The target is a bacterial PKD domain-containing protein.

Target sequence: MHQSKKRSLSLCLVLLVLTVACRGNKPNDTTAATGVRVTDVTLGRGIGGDKQVTDRTDTFKPNDTIYASVATDGSAQSATLRARWTFEDGQVVDESTRPISANNRERTEFHISKPNGLPAGKYKLEVFLNDQSADTKNFDVR

The site covers strands running through T80 to T97, along with nearby loops that include K114 to A120, N130 and D131. The binder is a 64-residue minibinder with three helices.

Starting binder: QFAVASGFASEEDREFYLEYQELILRLGSRAHERYMQSPEGREAKRRSFAVLDEYFRRYREAAQ

Modelled complex:
């Protein structure tokens, strides 16, 4: 007979979880199960209701509002995104943070603008996840 | 070394902006969020933006 007290209880619960998991249309991503990561950063002149950028570009005009859409995937107890926007000589134009839920796929929006226009030149957006650099995007204002 | 060329309107503005920038670059995200929600942090940000706006104005004039 089975000595089975722990095994039978735990295994039954595990099997039920596996059958529920079969309903997902999730891509088979074996690296994201226990943490959160940045999967995409895009820039554009607009932002949609789903927090994807519209009018995607890396070249802007001085009076544009410049949007960044940051995609994350995975789960964690807590996570914070940080966006740092810098101009040519390292001047921080703006910096902001957004706590995120870190529940599977999520998009977070950041943006910059200046009422009197951003000066023409080279810019950088650096995105941090939990204080570690996760991506950098270069763009121009012309 | 932050090699911002002579673009600031005064030495006082340059010193304030560089000190502010060093601070925000050193803070972790939770401390940064708390600082920016504080009255002190909001005022420092406001002043740094004013200093930077004048820097950008002077930068544009030098490019003409």

All structures and binding effects here come from computation, not experiment. Each mutant is made from the best design so far and compared with it.

## Mutant 1: L25R

Q: Does L25R enhance binding to the target?

A: No, predicted binding falls sharply. L25, in helix 1, rests against the target's R84. The mutant can't be placed reliably, but putting one arginine beside another probably causes repulsion.

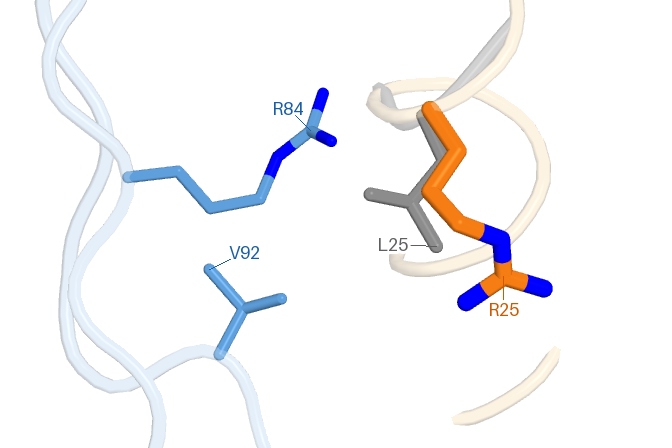
L25R near the target's R84 and V92, with the old side chain in gray, the new one in orange and target residues in blue. Each close-up shows one of several predicted models, with close polar atoms joined by dashes; the text follows the consensus of the predictions, so the two can differ.

## Mutant 2: K45A

Q: Any binding benefit from K45A?

A: None, it's a predicted liability. K45, in helix 3, forms a salt bridge with the target's D94. Alanine cannot supply that charge, which may explain the loss, though the mutant's position is uncertain.

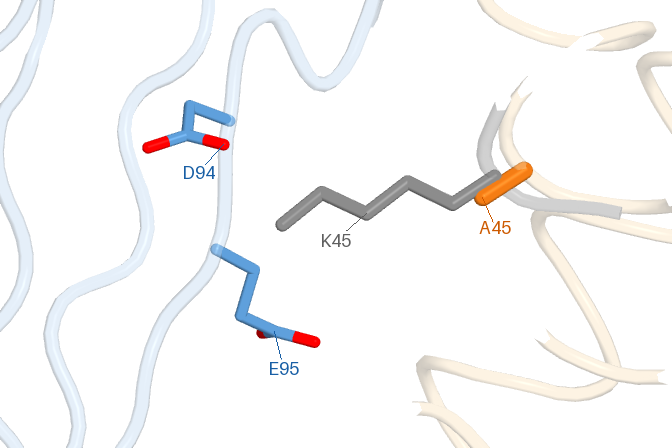
K45A beside the target's D94 and E95.

## Mutant 3: F49R

Q: What is the expected effect of F49R?

A: It is expected to diminish binding greatly. F49, in helix 3, lies against the target's D94. No dependable pose emerges, but a long, charged arginine may fit worse than a ring, especially near the target's K114.

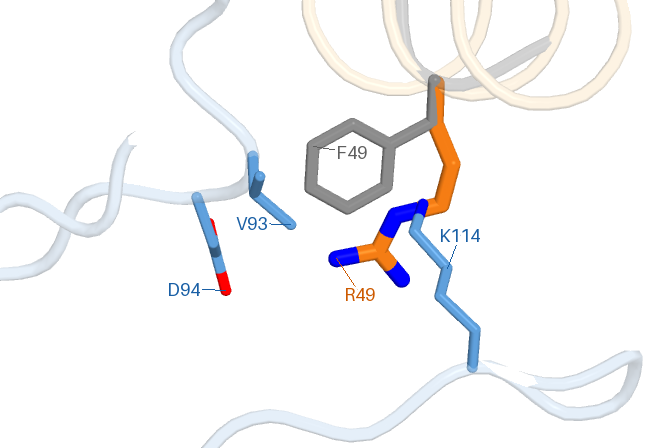
F49R with the target's V93, D94 and K114.

## Mutant 4: I24L

Q: Does I24L improve binding?

A: No, predicted binding is essentially unaltered. In helix 1, isoleucine packs against the target's V92, while leucine only grazes R84, V92 and E95. The looser contact seems tolerable, but I24 stays.

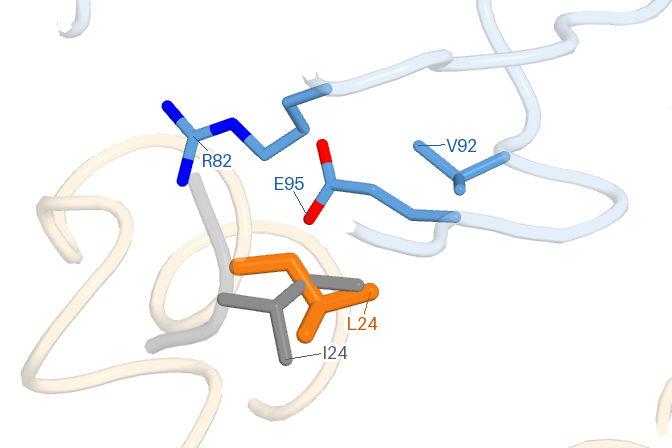
I24L among the target's R82, V92 and E95.

## Mutant 5: F56Y

Q: Is there a benefit from F56Y?

A: No, it's a modelled setback. F56, in helix 3, nestles against the target's F87, V93 and P119. The mutant's pose is unresolved, but this greasy patch may be a poor home for tyrosine's hydroxyl.

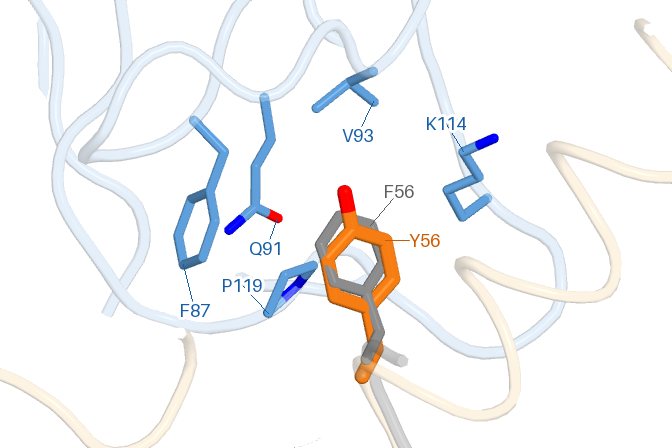
F56Y with the target's F87, Q91, V93, K114 and P119.

## Mutant 6: E33N

Q: What should we expect from E33N?

A: Little or no effect on predicted binding. E33, in helix 2, just brushes the target's T97 and P99. Asparagine makes a hydrogen bond to T97, but this brings no clear gain, and E33 stays.

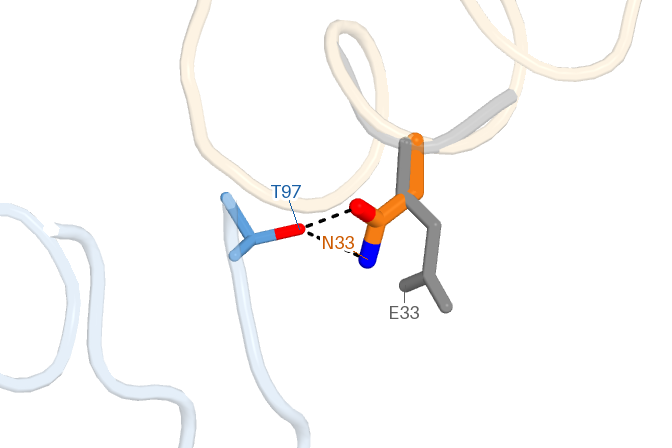
E33N next to the target's T97.

## Mutant 7: F49H

Q: Does F49H enhance binding?

A: Yes, predicted binding improves greatly. Histidine keeps phenylalanine's packing against the target's D94 and adds a hydrogen bond to K114, which the binder's D53 now packs against too. A compact polar ring seems to suit these charged neighbors better than phenylalanine or arginine. This becomes the best design so far.

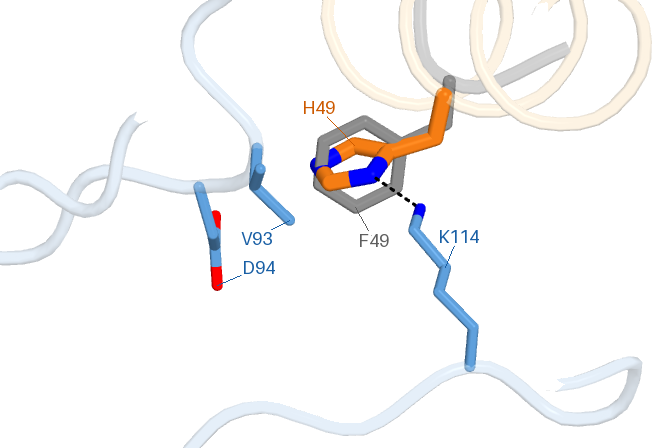
F49H with the target's V93, D94 and K114.

## Mutant 8: Q21F and Y59Q

Q: Any benefit from Q21F with Y59Q?

A: None, the pair is a major predicted liability. Q21, in helix 1, hydrogen-bonds to the target's backbone at G90 and V92, which phenylalanine's side chain cannot do. Y59, in helix 3, lays its ring against the target's F87 and P119. With two replacements and no trustworthy pose, the blame can't be divided.

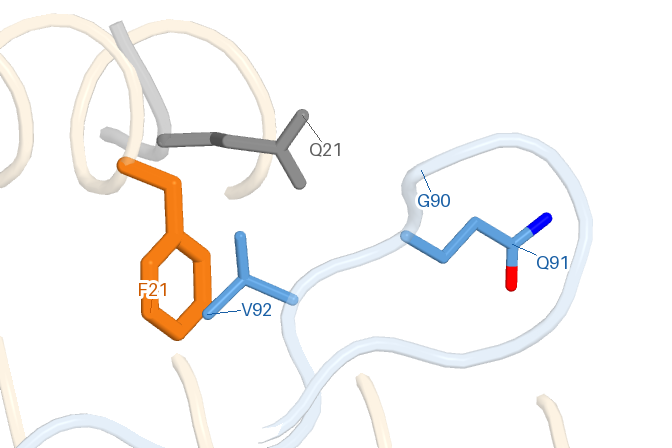
Q21F beside the target's G90, Q91 and V92.

## Mutant 9: Q21T

Q: What is the expected effect of Q21T?

A: It is expected to diminish binding. Threonine still touches the target's V92 but loses glutamine's backbone hydrogen bonds to G90 and V92, probably because it is too short. The binder's D53 also stops packing against the target's K114.

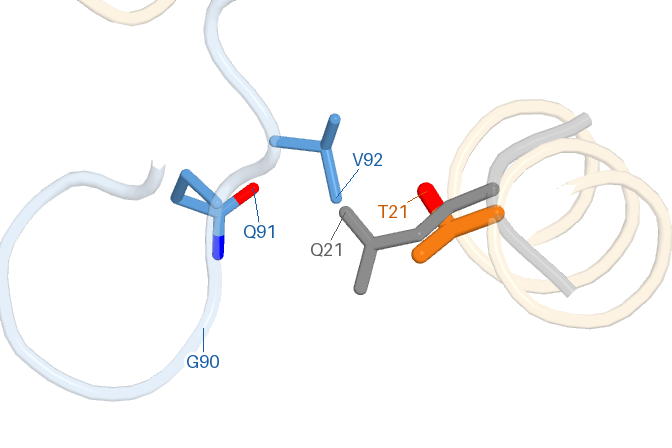
Q21T beside the target's G90, Q91 and V92.

## Mutant 10: F56Q

Q: Does F56Q strengthen binding?

A: No, predicted binding is much weaker. F56 now contacts the target's F87, V93, K114 and P119. The glutamine mutant has no reliable placement, but together with F56Y it suggests that this patch prefers a fully nonpolar side chain.

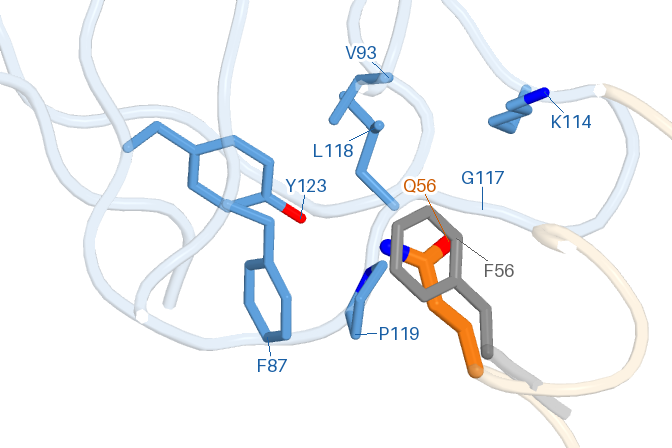
F56Q amid the target's F87, V93, K114 and P119.

## Mutant 11: H32Y

Q: Any binding benefit from H32Y?

A: Yes, a predicted benefit. In helix 2, histidine sits against the target's R82 and T97. Tyrosine keeps that packing, extends it to E95 and hydrogen-bonds to E95's backbone, likely thanks to its longer reach. The binder's K45 also bonds to that backbone, and E33 gains packing and a hydrogen bond with T97. Y32 joins H49 in the best design so far.

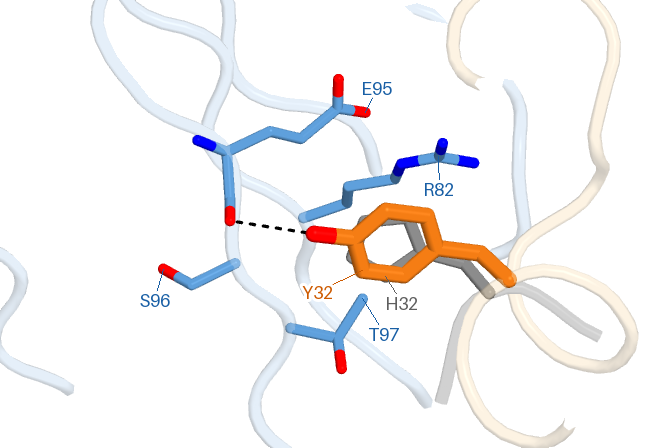
H32Y with the target's R82, E95, S96 and T97.

## Mutant 12: D53E and R60L

Q: What should we expect from D53E with R60L?

A: A large drop in predicted binding. Both sit in helix 3. D53 forms a salt bridge with the target's K114, whereas the longer glutamate lies against P115 instead, and the binder's H49 loses its bond to K114 too. Leucine keeps R60's packing on the target's P119 but not its hydrogen bond to the N116 backbone. Either replacement could be responsible.

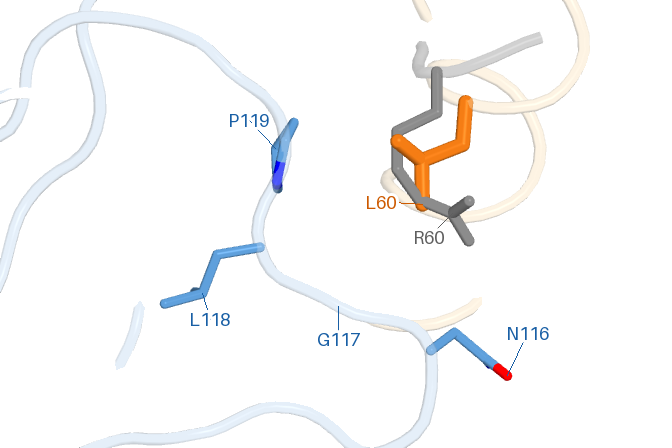
R60L by the target's N116, G117, L118 and P119.

## Mutant 13: R57L

Q: Does R57L enhance binding?

A: No, modelled binding is about the same. R57, in helix 3, only skims the target's N116, and leucine makes no lasting contact. The position seems peripheral, and R57 stays.

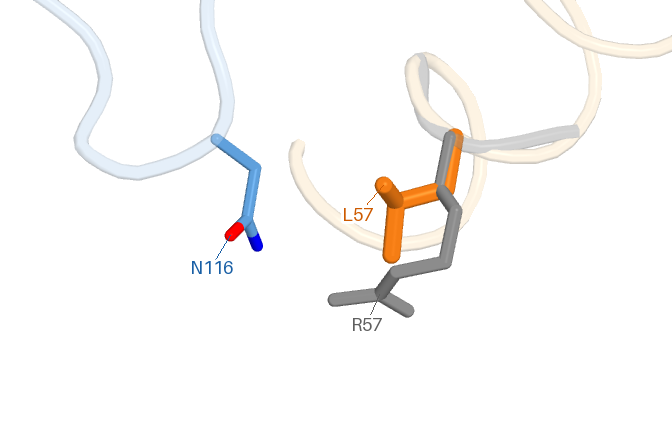
R57L near the target's N116.

## Mutant 14: E33K

Q: Is there a benefit from E33K?

A: No, it's a severe predicted liability. Lysine loses glutamate's packing and hydrogen bond with the target's T97, and the binder shifts. Helix 3 loses contacts too: H49's hydrogen bond to the target's D94, D53's packing on K114 and R60's bond to the N116 backbone. Since neutral asparagine was tolerated earlier, lysine's length or positive charge may be the problem.

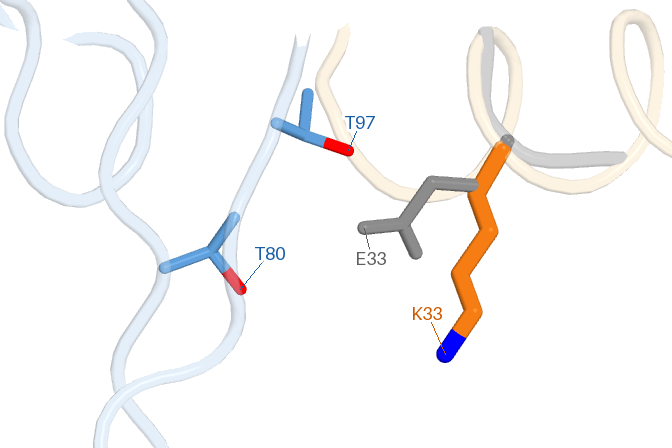
E33K with the target's T80 and T97.

## Mutant 15: L25T and Y32H

Q: What is the expected effect of L25T with Y32H?

A: No appreciable effect on binding is expected. T25 still packs against the target's R84 and adds a hydrogen bond through its own backbone, while the binder's S29 gains contact with T80. Histidine gives up tyrosine's contacts with the target's E95, and the contacts E33 and K45 had gained also go. Gains may offset losses, and neither replacement is kept.

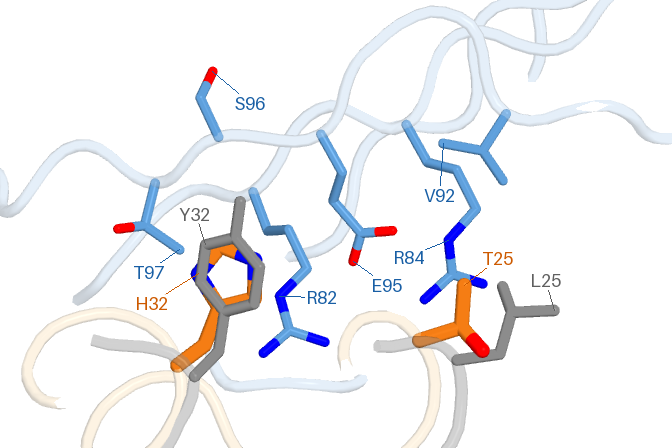
Y32H and L25T with the target's R82, R84, V92, E95 and T97.

## Mutant 16: S29T and R60M

Q: Do S29T and R60M together enhance binding?

A: Yes, they enhance predicted binding. In helix 2, T29 keeps serine's hydrogen bonds to the target's D131, adds others to R82 and the N130 backbone, and packs against T80, plausibly helped by its extra methyl. M60 trades arginine's bond to the target's N116 backbone for packing on G117, while staying against P119. The binder's I24 also gains a backbone hydrogen bond to the target's R84. The credit can't be split, and both replacements enter the best design so far.

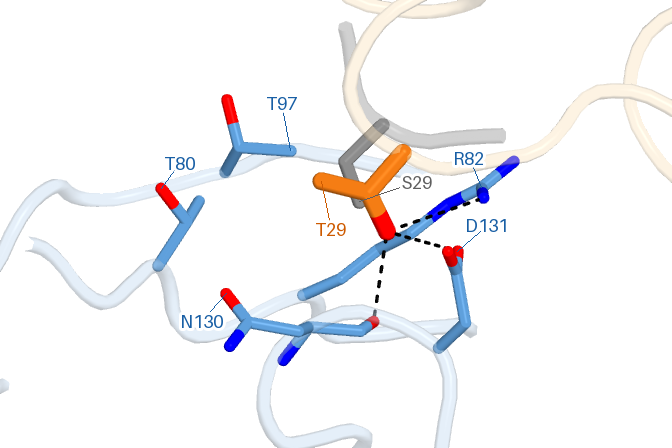
S29T among the target's T80, R82, T97, N130 and D131.

## Mutant 17: E33A and D53E

Q: Any benefit from E33A with D53E?

A: None, predicted binding suffers badly. Alanine loses E33's hold on the target's T97, and E53 abandons the K114 salt bridge, merely brushing Q91. The binder's I24, F56 and M60 also lose contacts with the target's R84, K114 and G117, respectively. Both mutants containing D53E fare poorly, which casts suspicion on it without isolating it.

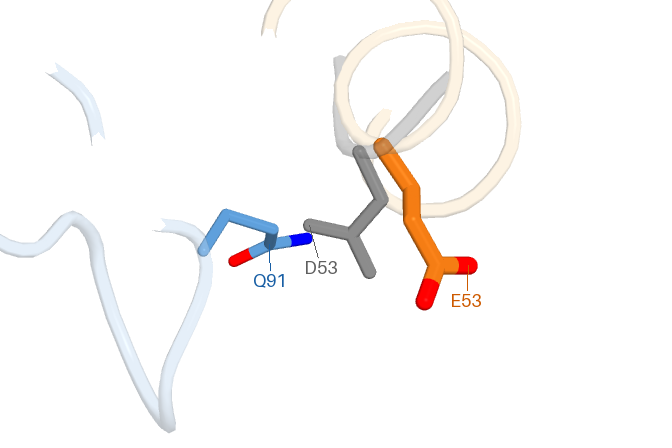
D53E near the target's Q91.

## Mutant 18: L25T

Q: What should we expect from L25T alone?

A: Predicted binding hardly changes. Threonine keeps leucine's contact with the target's R84 but not V92, and the binder's I24 loses its R84 backbone bond and V92 packing. Unlike arginine, a small neutral residue appears acceptable here. L25 stays.

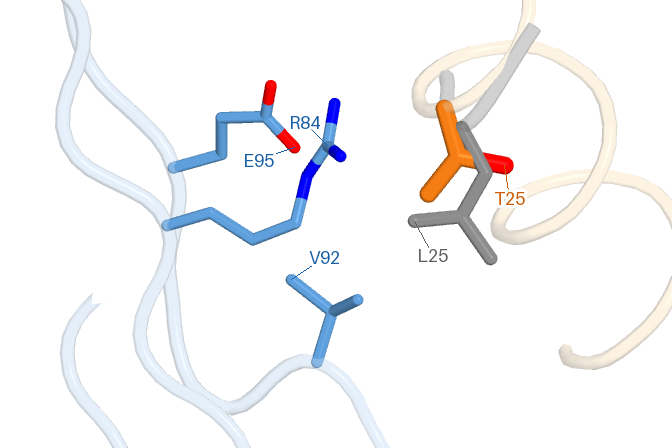
L25T with the target's R84, V92 and E95.

## What the target wants

The best design overall is mutant 16, carrying S29T, H32Y, F49H and R60M. It is predicted to bind far better than the start, with a confidently modelled interface.

Final binder: QFAVASGFASEEDREFYLEYQELILRLGTRAYERYMQSPEGREAKRRSHAVLDEYFRRYMEAAQ

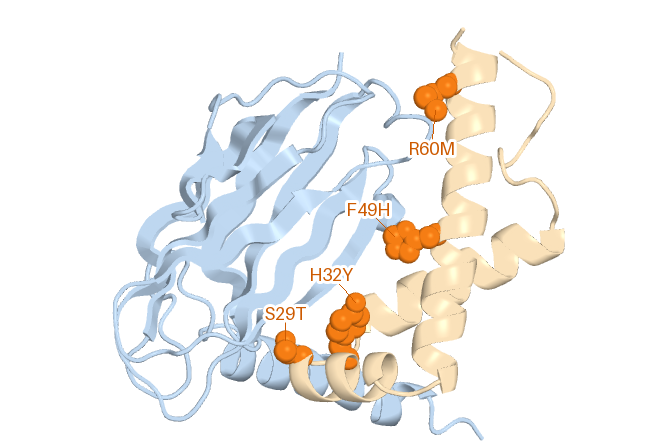
The final complex, with the target in pale blue, the binder in pale orange and side chains that differ from the start as orange spheres.

In helix 1, the predictions favor glutamine at 21 to reach the target's backbone at G90 and V92, and an uncharged residue at 25 beside R84. In helix 2, they favor tyrosine at 32 across the target's R82, E95 and T97, and glutamate at 33 to hydrogen-bond with T97, though asparagine served in an earlier design.

In helix 3, they favor K45, H49 and D53 as partners for the target's charged D94 and K114, and a nonpolar F56 against F87, V93 and P119, with Y59 alongside. T29 by the target's D131 and M60 by P119 are favored as a pair. Binder positions 24 and 57 look more forgiving.

The predictions argue against arginine at 25 or 49, lysine at 33, shortening Q21 or K45, adding polarity at 56 and, less certainly, lengthening D53.